# Reading a minibinder interface, mutation by mutation

The target is an LTD domain-containing protein from Armatimonadota.

Target sequence: MIRIVGVQRHESPQKEFILLQNQGSLRINLKGHVIASESAIANSDLSFAAHAFPDEALIPPGMYVLLSTGSGESRWTKTKEGALLYYAYMNRETPVWFHTNGAVHVLSLQHTYADRGPALLLR

Starting minibinder sequence: MTKKEIVDRLQEIVDKYIIEEPKEILDMLLDMLYNSEGETFKHIFNVFMMPIDAAVDDGGLKNPDQEKLVFSLLKELRREHDKLMQ

The two are predicted to dock like this:
């Protein structure tokens, strides 16, 4: 499972991070995970203090994701020895976690139901 | 070595030997190291070692002739980190 292993709150978004690790035994697709503050969940408002990972990235067991609040393009870094780090960016101009209290959570898709409206499909 | 001494030594290595391009991410990780402890520090240290090893291997040194020296300094700090974390 993907687990938060560190949070650095900072007034500069470029210096604000959430560090994640795949602590399971299988590769995990980062897409379908959401990082959300406790207050976002408690207030039923994910519009600010939350981030849904937009791209497929298969995170191997034991490897890390560094989620920056700041601007950048997602990328992999690989060592000679094959260790992988995935950089992800929220692309926010202001800090997100700095303004929050309490826990930060990882939410993940458990199940997907796709509904194909029968009338629209007949055409 | 103490946590602070290890992180101070990492900061010195970045400042003295690493070119400006990889330095941005390394400086951000150093901030996280200074502000963390326990298991969080262990994880951030592991993450820090990935981009710095990559920089040393792939043209990120101000002076490429110092590759062995910098790897040796990093190896010493890995040992000190392992002692500290048991």
């Amino acid at each position: 499972m993907i687990r938060i292993v560190g949070v650095q709150r900072h007034e500069s978004p470029q210096k604000e991070f959430i560090l994640l690790q795949n602590q399971g035994s299988l590769r995990i697709n980062l897409k379908g995970h959401v990082i959300a503050s406790e207050s976002a969940i408690a207030n039923s408002d994910l519009s600010f203090a939350a981030h849904a990972f937009p791209d497929e990235a298969l995170i191997p067991p034991g490897m890390y994701v560094l989620l920056s609040t700041g601007s950048g393009e997602s990328r992999w870094t690989k060592t000679k020895e094959g260790a992988l780090l995935y950089y992800a960016y929220m692309n926010r101009e202001t800090p997100v976690w700095f303004h929050t209290n309490g826990a930060v959570h990882v939410l993940s898709l458990q199940h997907t139901y796709a509904d194909r409206g029968p009338a629209l499909l007949l055409r | 070595m103490t946590k602070k001494e290890i992180v101070d030594r990492l900061q010195e290595i970045v400042d003295k030997y690493i070119i400006e391009e990889p330095k941005e991410i390394l400086d951000m990780l150093l901030d996280m190291l200074y502000n963390s402890e326990g298991e969080t520090f262990k994880h951030i240290f592991n993450v820090f070692m990935m981009p710095i090893d990559a920089a040393v291997d792939d043209g990120g040194l101000k002076n490429p002739d110092q590759e062995k020296l910098v790897f040796s300094l990093l190896k010493e700090l890995r040992r000190e980190h392992d002692k500290l974390m048991q």

The structures and binding effects described here, however plausible, are computed rather than measured.

## 1. V47M

Is the target predicted to be bound less tightly after the binder mutation V47M? Yes, less tightly, so the starting design remains the reference, meaning the best design so far.

V47, on the binder's third helix, nestles against the target's L19, Y64 and L85. With methionine there, no reliable binding arrangement emerges. The longer side chain probably overfills a space that suits compact valine.

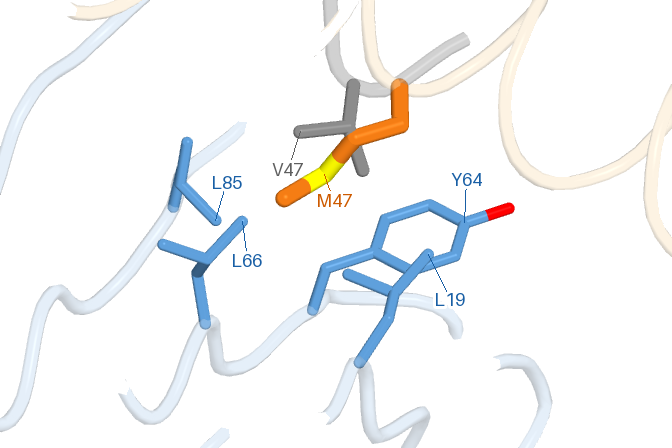
V47M, with the old side chain in gray, the new one in orange, and target residues L19, Y64, L66 and L85 in blue. Dashes in these pictures mark polar contacts in a single prediction; the text follows the consensus of the predictions, so the two can differ.

## 2. S36G and N46P

Would you expect S36G and N46P to help this binder engage the target? No, they are predicted to hinder it, and both are dropped.

S36 sits in a loop without lasting target contact, while N46, in helix 3, packs against and hydrogen-bonds to the target's Y64. The mutant cannot be placed on the target with confidence. Proline may distort the helix, though its effect cannot be separated from glycine's.

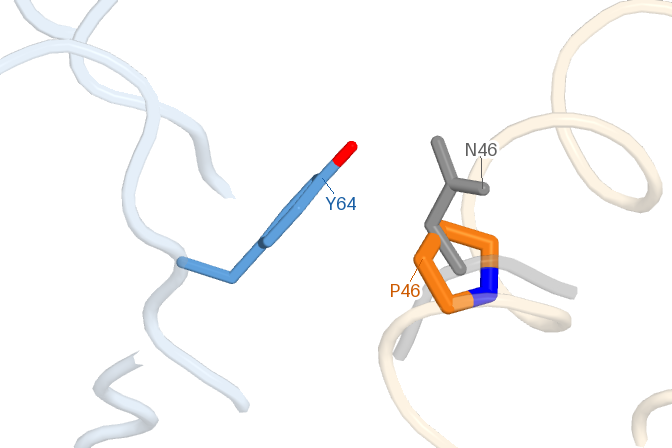
N46P beside the target's Y64.

## 3. M50I

Does M50I leave predicted binding unchanged? No, it rises sharply, and this mutant becomes the reference.

In helix 3, M50 lies against the target's Y64, T79 and L84. Isoleucine keeps L84 and trades the others for T77, A83 and L85. Its shorter, branched shape seems to fit this stretch of strands better, even though the binder's M32 stops packing against target Q8.

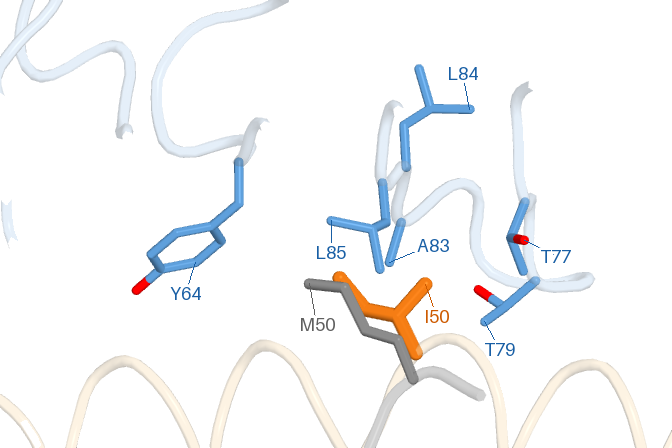
M50I among target residues Y64, T77, T79, A83, L84 and L85.

## 4. N35D

Will the modelled grip on the target loosen after N35D? No, it stays about as tight, and the reference keeps N35.

Either side chain at this helix 2 position only grazes the target's Q8, so the added charge probably has little to act on. Elsewhere, binder M32 regains target Q8 and binder D57 hydrogen-bonds to the target's K80 backbone, while binder I50 loses target T77.

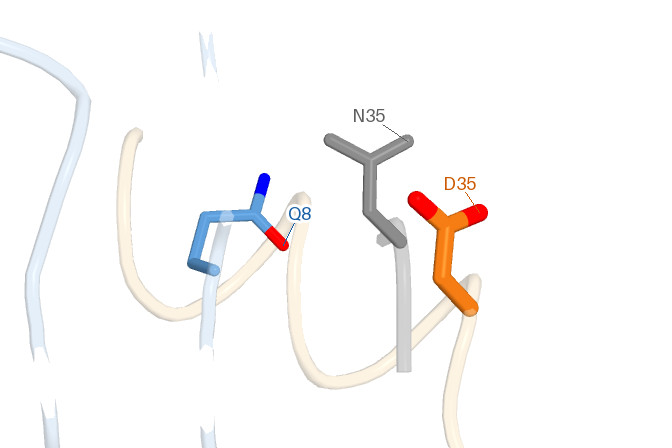
N35D near the target's Q8.

## 5. N46Y

Should N46Y help the binder engage its target? No, it is expected to hinder engagement, so N46 stays.

Tyrosine still leans on the target's Y64, but the hydrogen bond that asparagine makes to it is gone. A small polar partner appears to suit Y64 better here than another aromatic ring.

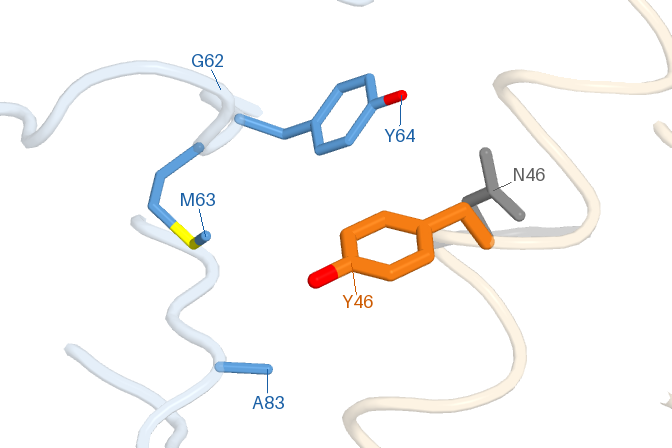
N46Y with target residues G62, M63, Y64 and A83.

## 6. H43Y

Is computed binding the same after H43Y? No, it goes down, and the mutation is set aside.

H43, in helix 3, touches the target's V5 and Y64 and hydrogen-bonds to the latter. Tyrosine keeps V5 but leaves Y64, meeting target Q21 and hydrogen-bonding to Q23. The binder's N46 also loses its bond to Y64. Helix 2 gains some packing, but apparently too little to repay the disruption around Y64.

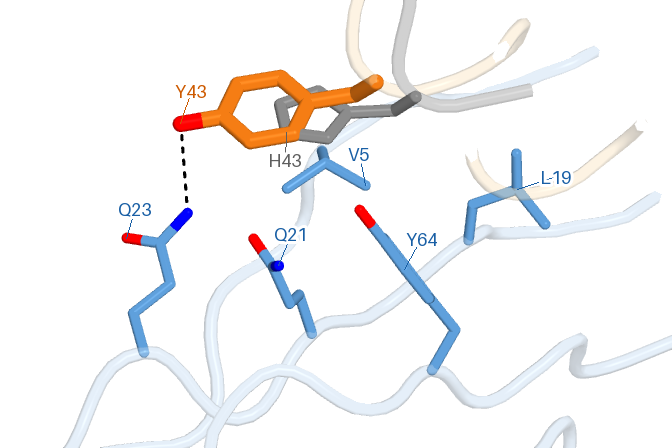
H43Y with target residues V5, L19, Q21, Q23 and Y64.

## 7. M32F

Is the target predicted to be held less tightly after M32F? No, more tightly, and F32 joins I50 in the reference.

From helix 2, M32 rests only against the target's F17. Phenylalanine keeps that contact and spreads across G6, V7 and Q8. Because glycine has no side chain, G6 plausibly leaves room for a broad ring to lie on the strand. Binder L29 also reaches target L66, and binder T40 hydrogen-bonds to the target's V5 backbone.

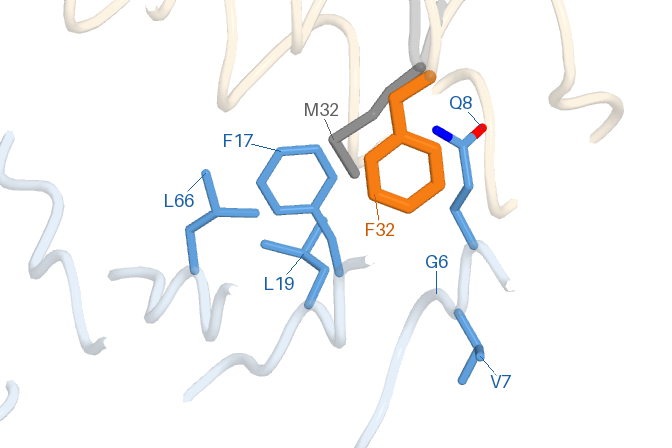
M32F with target residues G6, V7, Q8, F17, L19 and L66.

## 8. D31Y and N35Y

Would you expect D31Y and N35Y together to aid engagement? No, predicted binding is far weaker, and neither is kept.

In the current reference, both helix 2 residues hydrogen-bond to the target's Q8. Y31 instead packs against target Q8 and H10, while Y35 finds no stable partner. Trading polar bonds for bulk may be the problem, but neither mutation can be blamed individually.

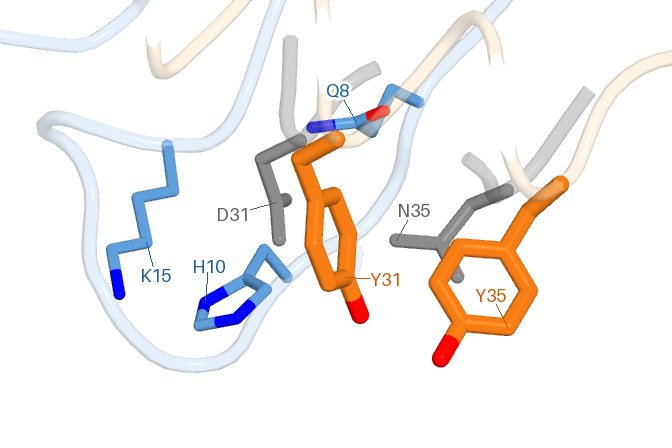
D31Y and N35Y near target residues Q8, H10 and K15.

## 9. F32L

Does F32L leave modelled binding where it was? No, it falls steeply, so F32 stays.

Leucine retains the target's F17 but gives up G6, V7 and Q8, and the binder's D31 and T40 lose their hydrogen bonds to the target. Like methionine, leucine is hydrophobic yet misses that strand, suggesting that the ring's breadth is what matters.

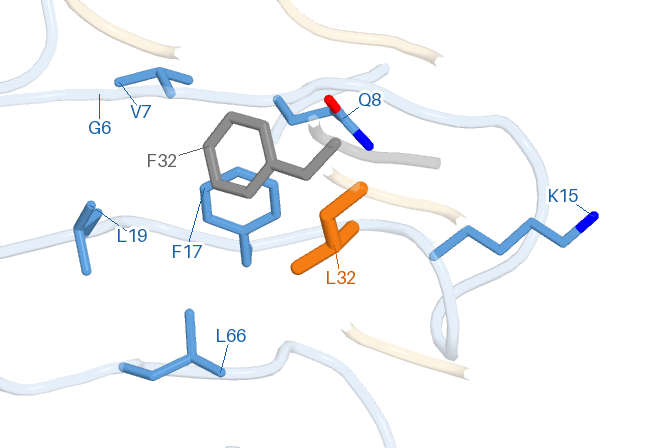
F32L with target residues including G6, V7, Q8 and F17.

## 10. V47F

Will V47F loosen the predicted hold on the target? Yes, greatly, and the reference keeps V47.

Valine's seat among the target's L19, Y64 and L85 gives way to a complex too uncertain to interpret. Methionine and phenylalanine are both hydrophobic, both larger than valine and both unfavorable here, which points to a size limit.

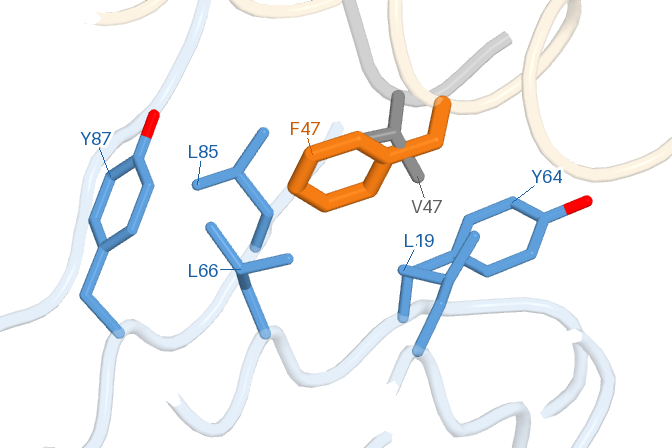
V47F among target residues L19, Y64, L66, L85 and Y87.

## 11. I50Y

Is I50Y likely to help the binder engage? No, it is predicted to hinder engagement severely, so I50 remains.

Tyrosine keeps the target's A83, L84 and L85, swaps T77 for T79, and adds a hydrogen bond to the L84 backbone. However, the binder's D31 and T40 lose their hydrogen bonds, and its D53 comes near the like-charged target E81. The bulky ring may shift the binder at a cost that new contacts, including a salt bridge from binder D57 to target K80, cannot cover.

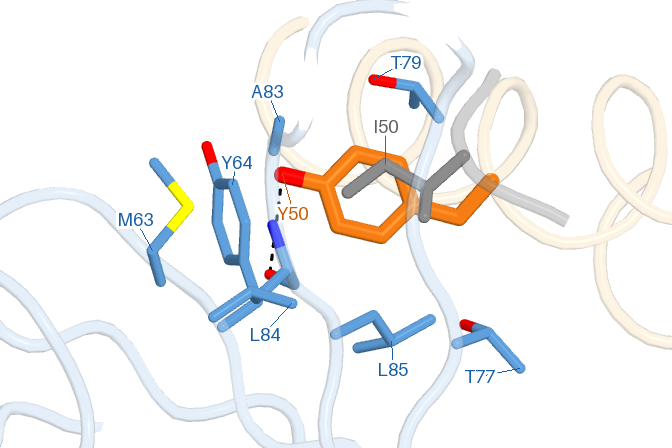
I50Y with target residues including T77, T79, A83, L84 and L85.

## 12. T40M

Does computed binding stay level after T40M? No, it drops, and threonine is retained.

T40, early in helix 3, hydrogen-bonds to the backbone of the target's V5. Methionine has no hydroxyl to offer and rests against target G6 instead, while binder L29 loses target L66. The exposed backbone seems to prefer a polar partner.

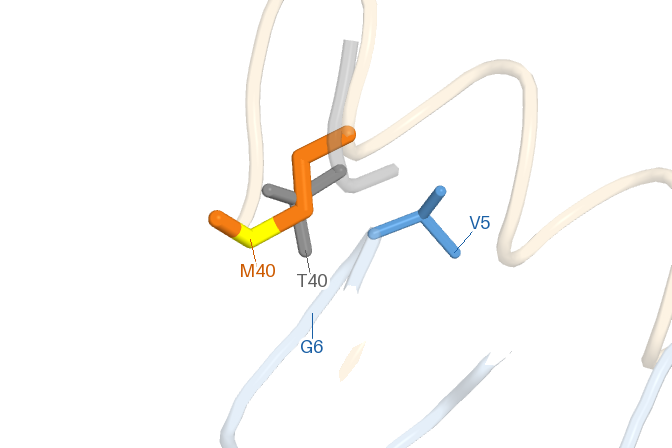
T40M beside target residues V5 and G6.

## 13. L29K

Should we expect the target to be bound less tightly after L29K? Yes, far less tightly in the prediction, so L29 stays.

Both side chains reach from helix 2 to the target's L66, but lysine brings a charge to a hydrophobic neighbor, which is probably costly. The binder's D31 and T40 also lose their hydrogen bonds, and a new salt bridge from binder E67 to target K80 evidently fails to compensate.

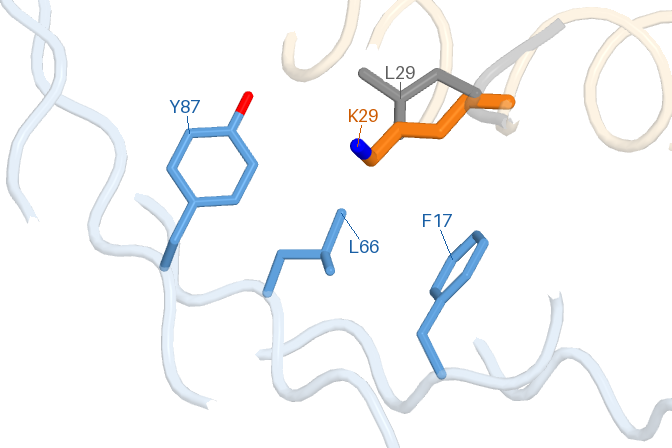
L29K with target residues F17, L66 and Y87.

## 14. D57E

Would you expect D57E to help the binder engage the target? Yes, it is predicted to help, and E57 enters the reference.

D57, in helix 3, lies against the target's loop residue K80 and hydrogen-bonds to its backbone. The longer glutamate does both and also reaches target T79, while binder D53 stops packing there. The extra reach may help in this setting, though the contacts show more of an exchange than a gain.

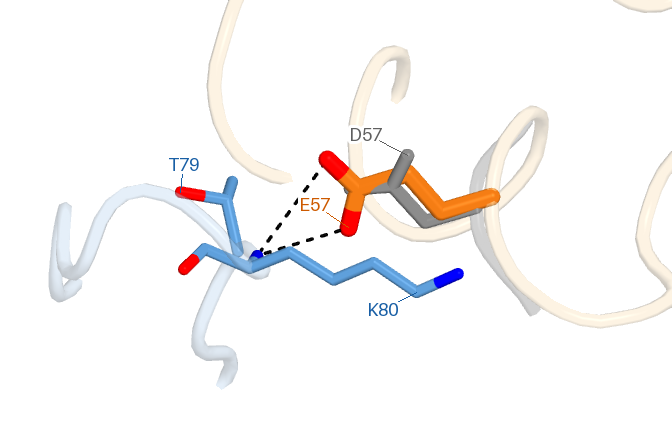
D57E beside target residues T79 and K80.

## 15. F45Y

Does F45Y leave predicted binding unchanged? No, it goes down a long way, and F45 is kept.

Neither residue at this helix 3 position makes a sustained contact with the target, so direct contacts do not explain the result. The added hydroxyl might disturb the binder's own packing, consistent with its M28 changing partners and its T40 losing the bond to target V5.

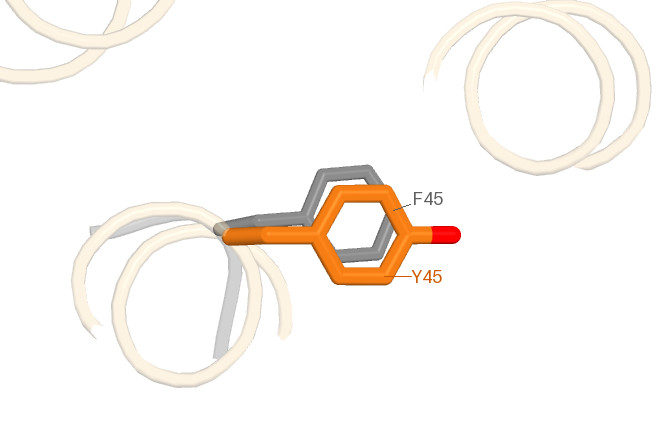
F45Y, with no target residue near enough to be drawn.

## 16. I44G and D53T

Will the modelled complex be less tight after I44G and D53T? No, tighter, and both helix 3 mutations pass into the reference.

I44 presses against the target's L19, which glycine only brushes. Conversely, D53 hardly reaches target T79, while threonine packs against it. Helix 2 also adjusts, with binder M28 moving onto target K15 and L66, and binder L29 onto target F17. Less bulk at 44 or a neutral contact at 53 could be responsible, but neither is tested alone.

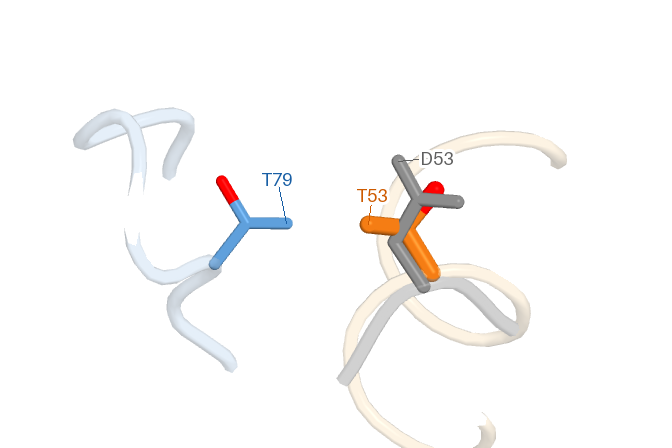
D53T beside the target's T79.

## 17. E57I

Should E57I improve engagement? No, it is expected to hinder it, so E57 stays.

Isoleucine still touches the target's K80 but loses both the hydrogen bond to its backbone and the contact with target T79. A hydrocarbon side chain cannot accept that bond or complement lysine's charge, which probably explains the decline.

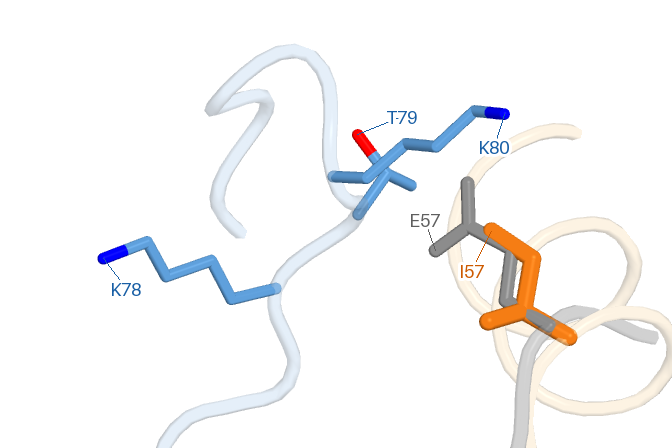
E57I with target residues K78, T79 and K80.

## 18. D31E

Is the target predicted to be bound less tightly after D31E? No, about equally tightly, and the reference keeps D31.

In this reference, D31 only skims the target's Q8. Glutamate extends toward target H10 and K15 as well, but engages none of them firmly. With the same charge and only glancing contacts, the extra length seems to matter little.

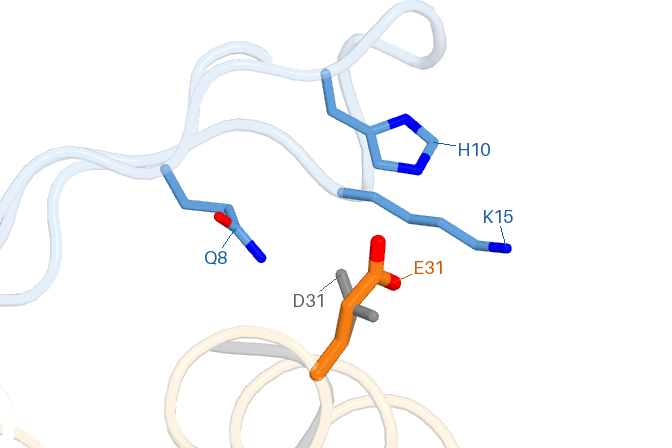
D31E near target residues Q8, H10 and K15.

## 19. E57D

Does E57D leave computed binding unchanged? Yes, essentially, and E57 remains in the reference.

Aspartate gives up the target's T79 but preserves the packing and backbone hydrogen bond at K80. Glutamate's earlier advantage thus appears to depend on context, perhaps because the binder's T53 now covers T79.

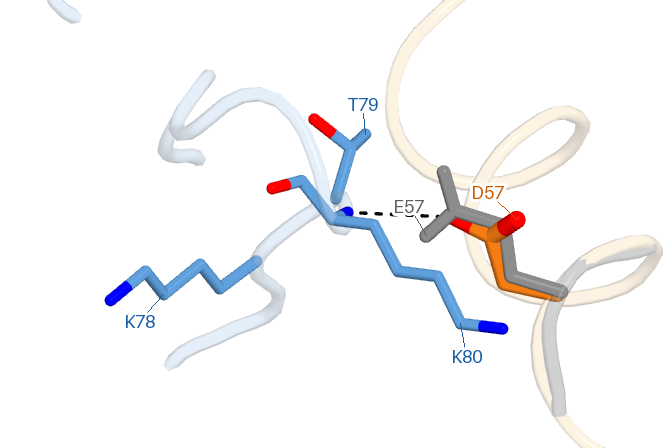
E57D with target residues K78, T79 and K80.

## The best design overall

The top-ranked variant is mutant 16, which carries M32F, I44G, M50I, D53T and D57E. It is predicted to bind far better than the starting design, and its interface is modelled with confidence.

Final sequence: MTKKEIVDRLQEIVDKYIIEEPKEILDMLLDFLYNSEGETFKHGFNVFMIPITAAVEDGGLKNPDQEKLVFSLLKELRREHDKLMQ

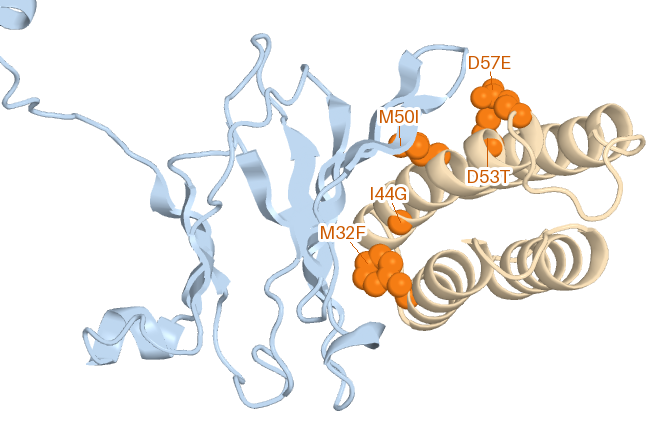
The whole final complex, with the target in pale blue, the binder in pale orange and side chains that differ from the start as orange spheres.

## What this target wants from a binder

The predictions favor hydrophobic side chains shaped to fit the target's strands. That means phenylalanine at binder position 32, spanning target G6, Q8, F17 and L19; compact valine at 47, against target L19, Y64 and L85; and branched isoleucine at 50, against target T77, A83, L84 and L85. The binder's I25, M28 and L29 extend this surface.

Around it, they favor well-placed hydrogen bonds: binder H43 and N46 to target Y64, and an acidic residue at 57 to the target's K80 backbone. Threonine is preferred to methionine at binder position 40, although its bond to target V5 comes and goes. The binder's G44 and T53 are favored as a pair, and conservative changes at 31 and 35 are tolerated.

They disfavor large side chains at binder positions 47 and 50, loss of the ring at 32, lysine at 29, tyrosines at 31 and 35 together, and mutations that sacrifice the hydrogen bonds to target Y64 or K80. They also favor keeping the binder's F45, even though it has no lasting contact with the target.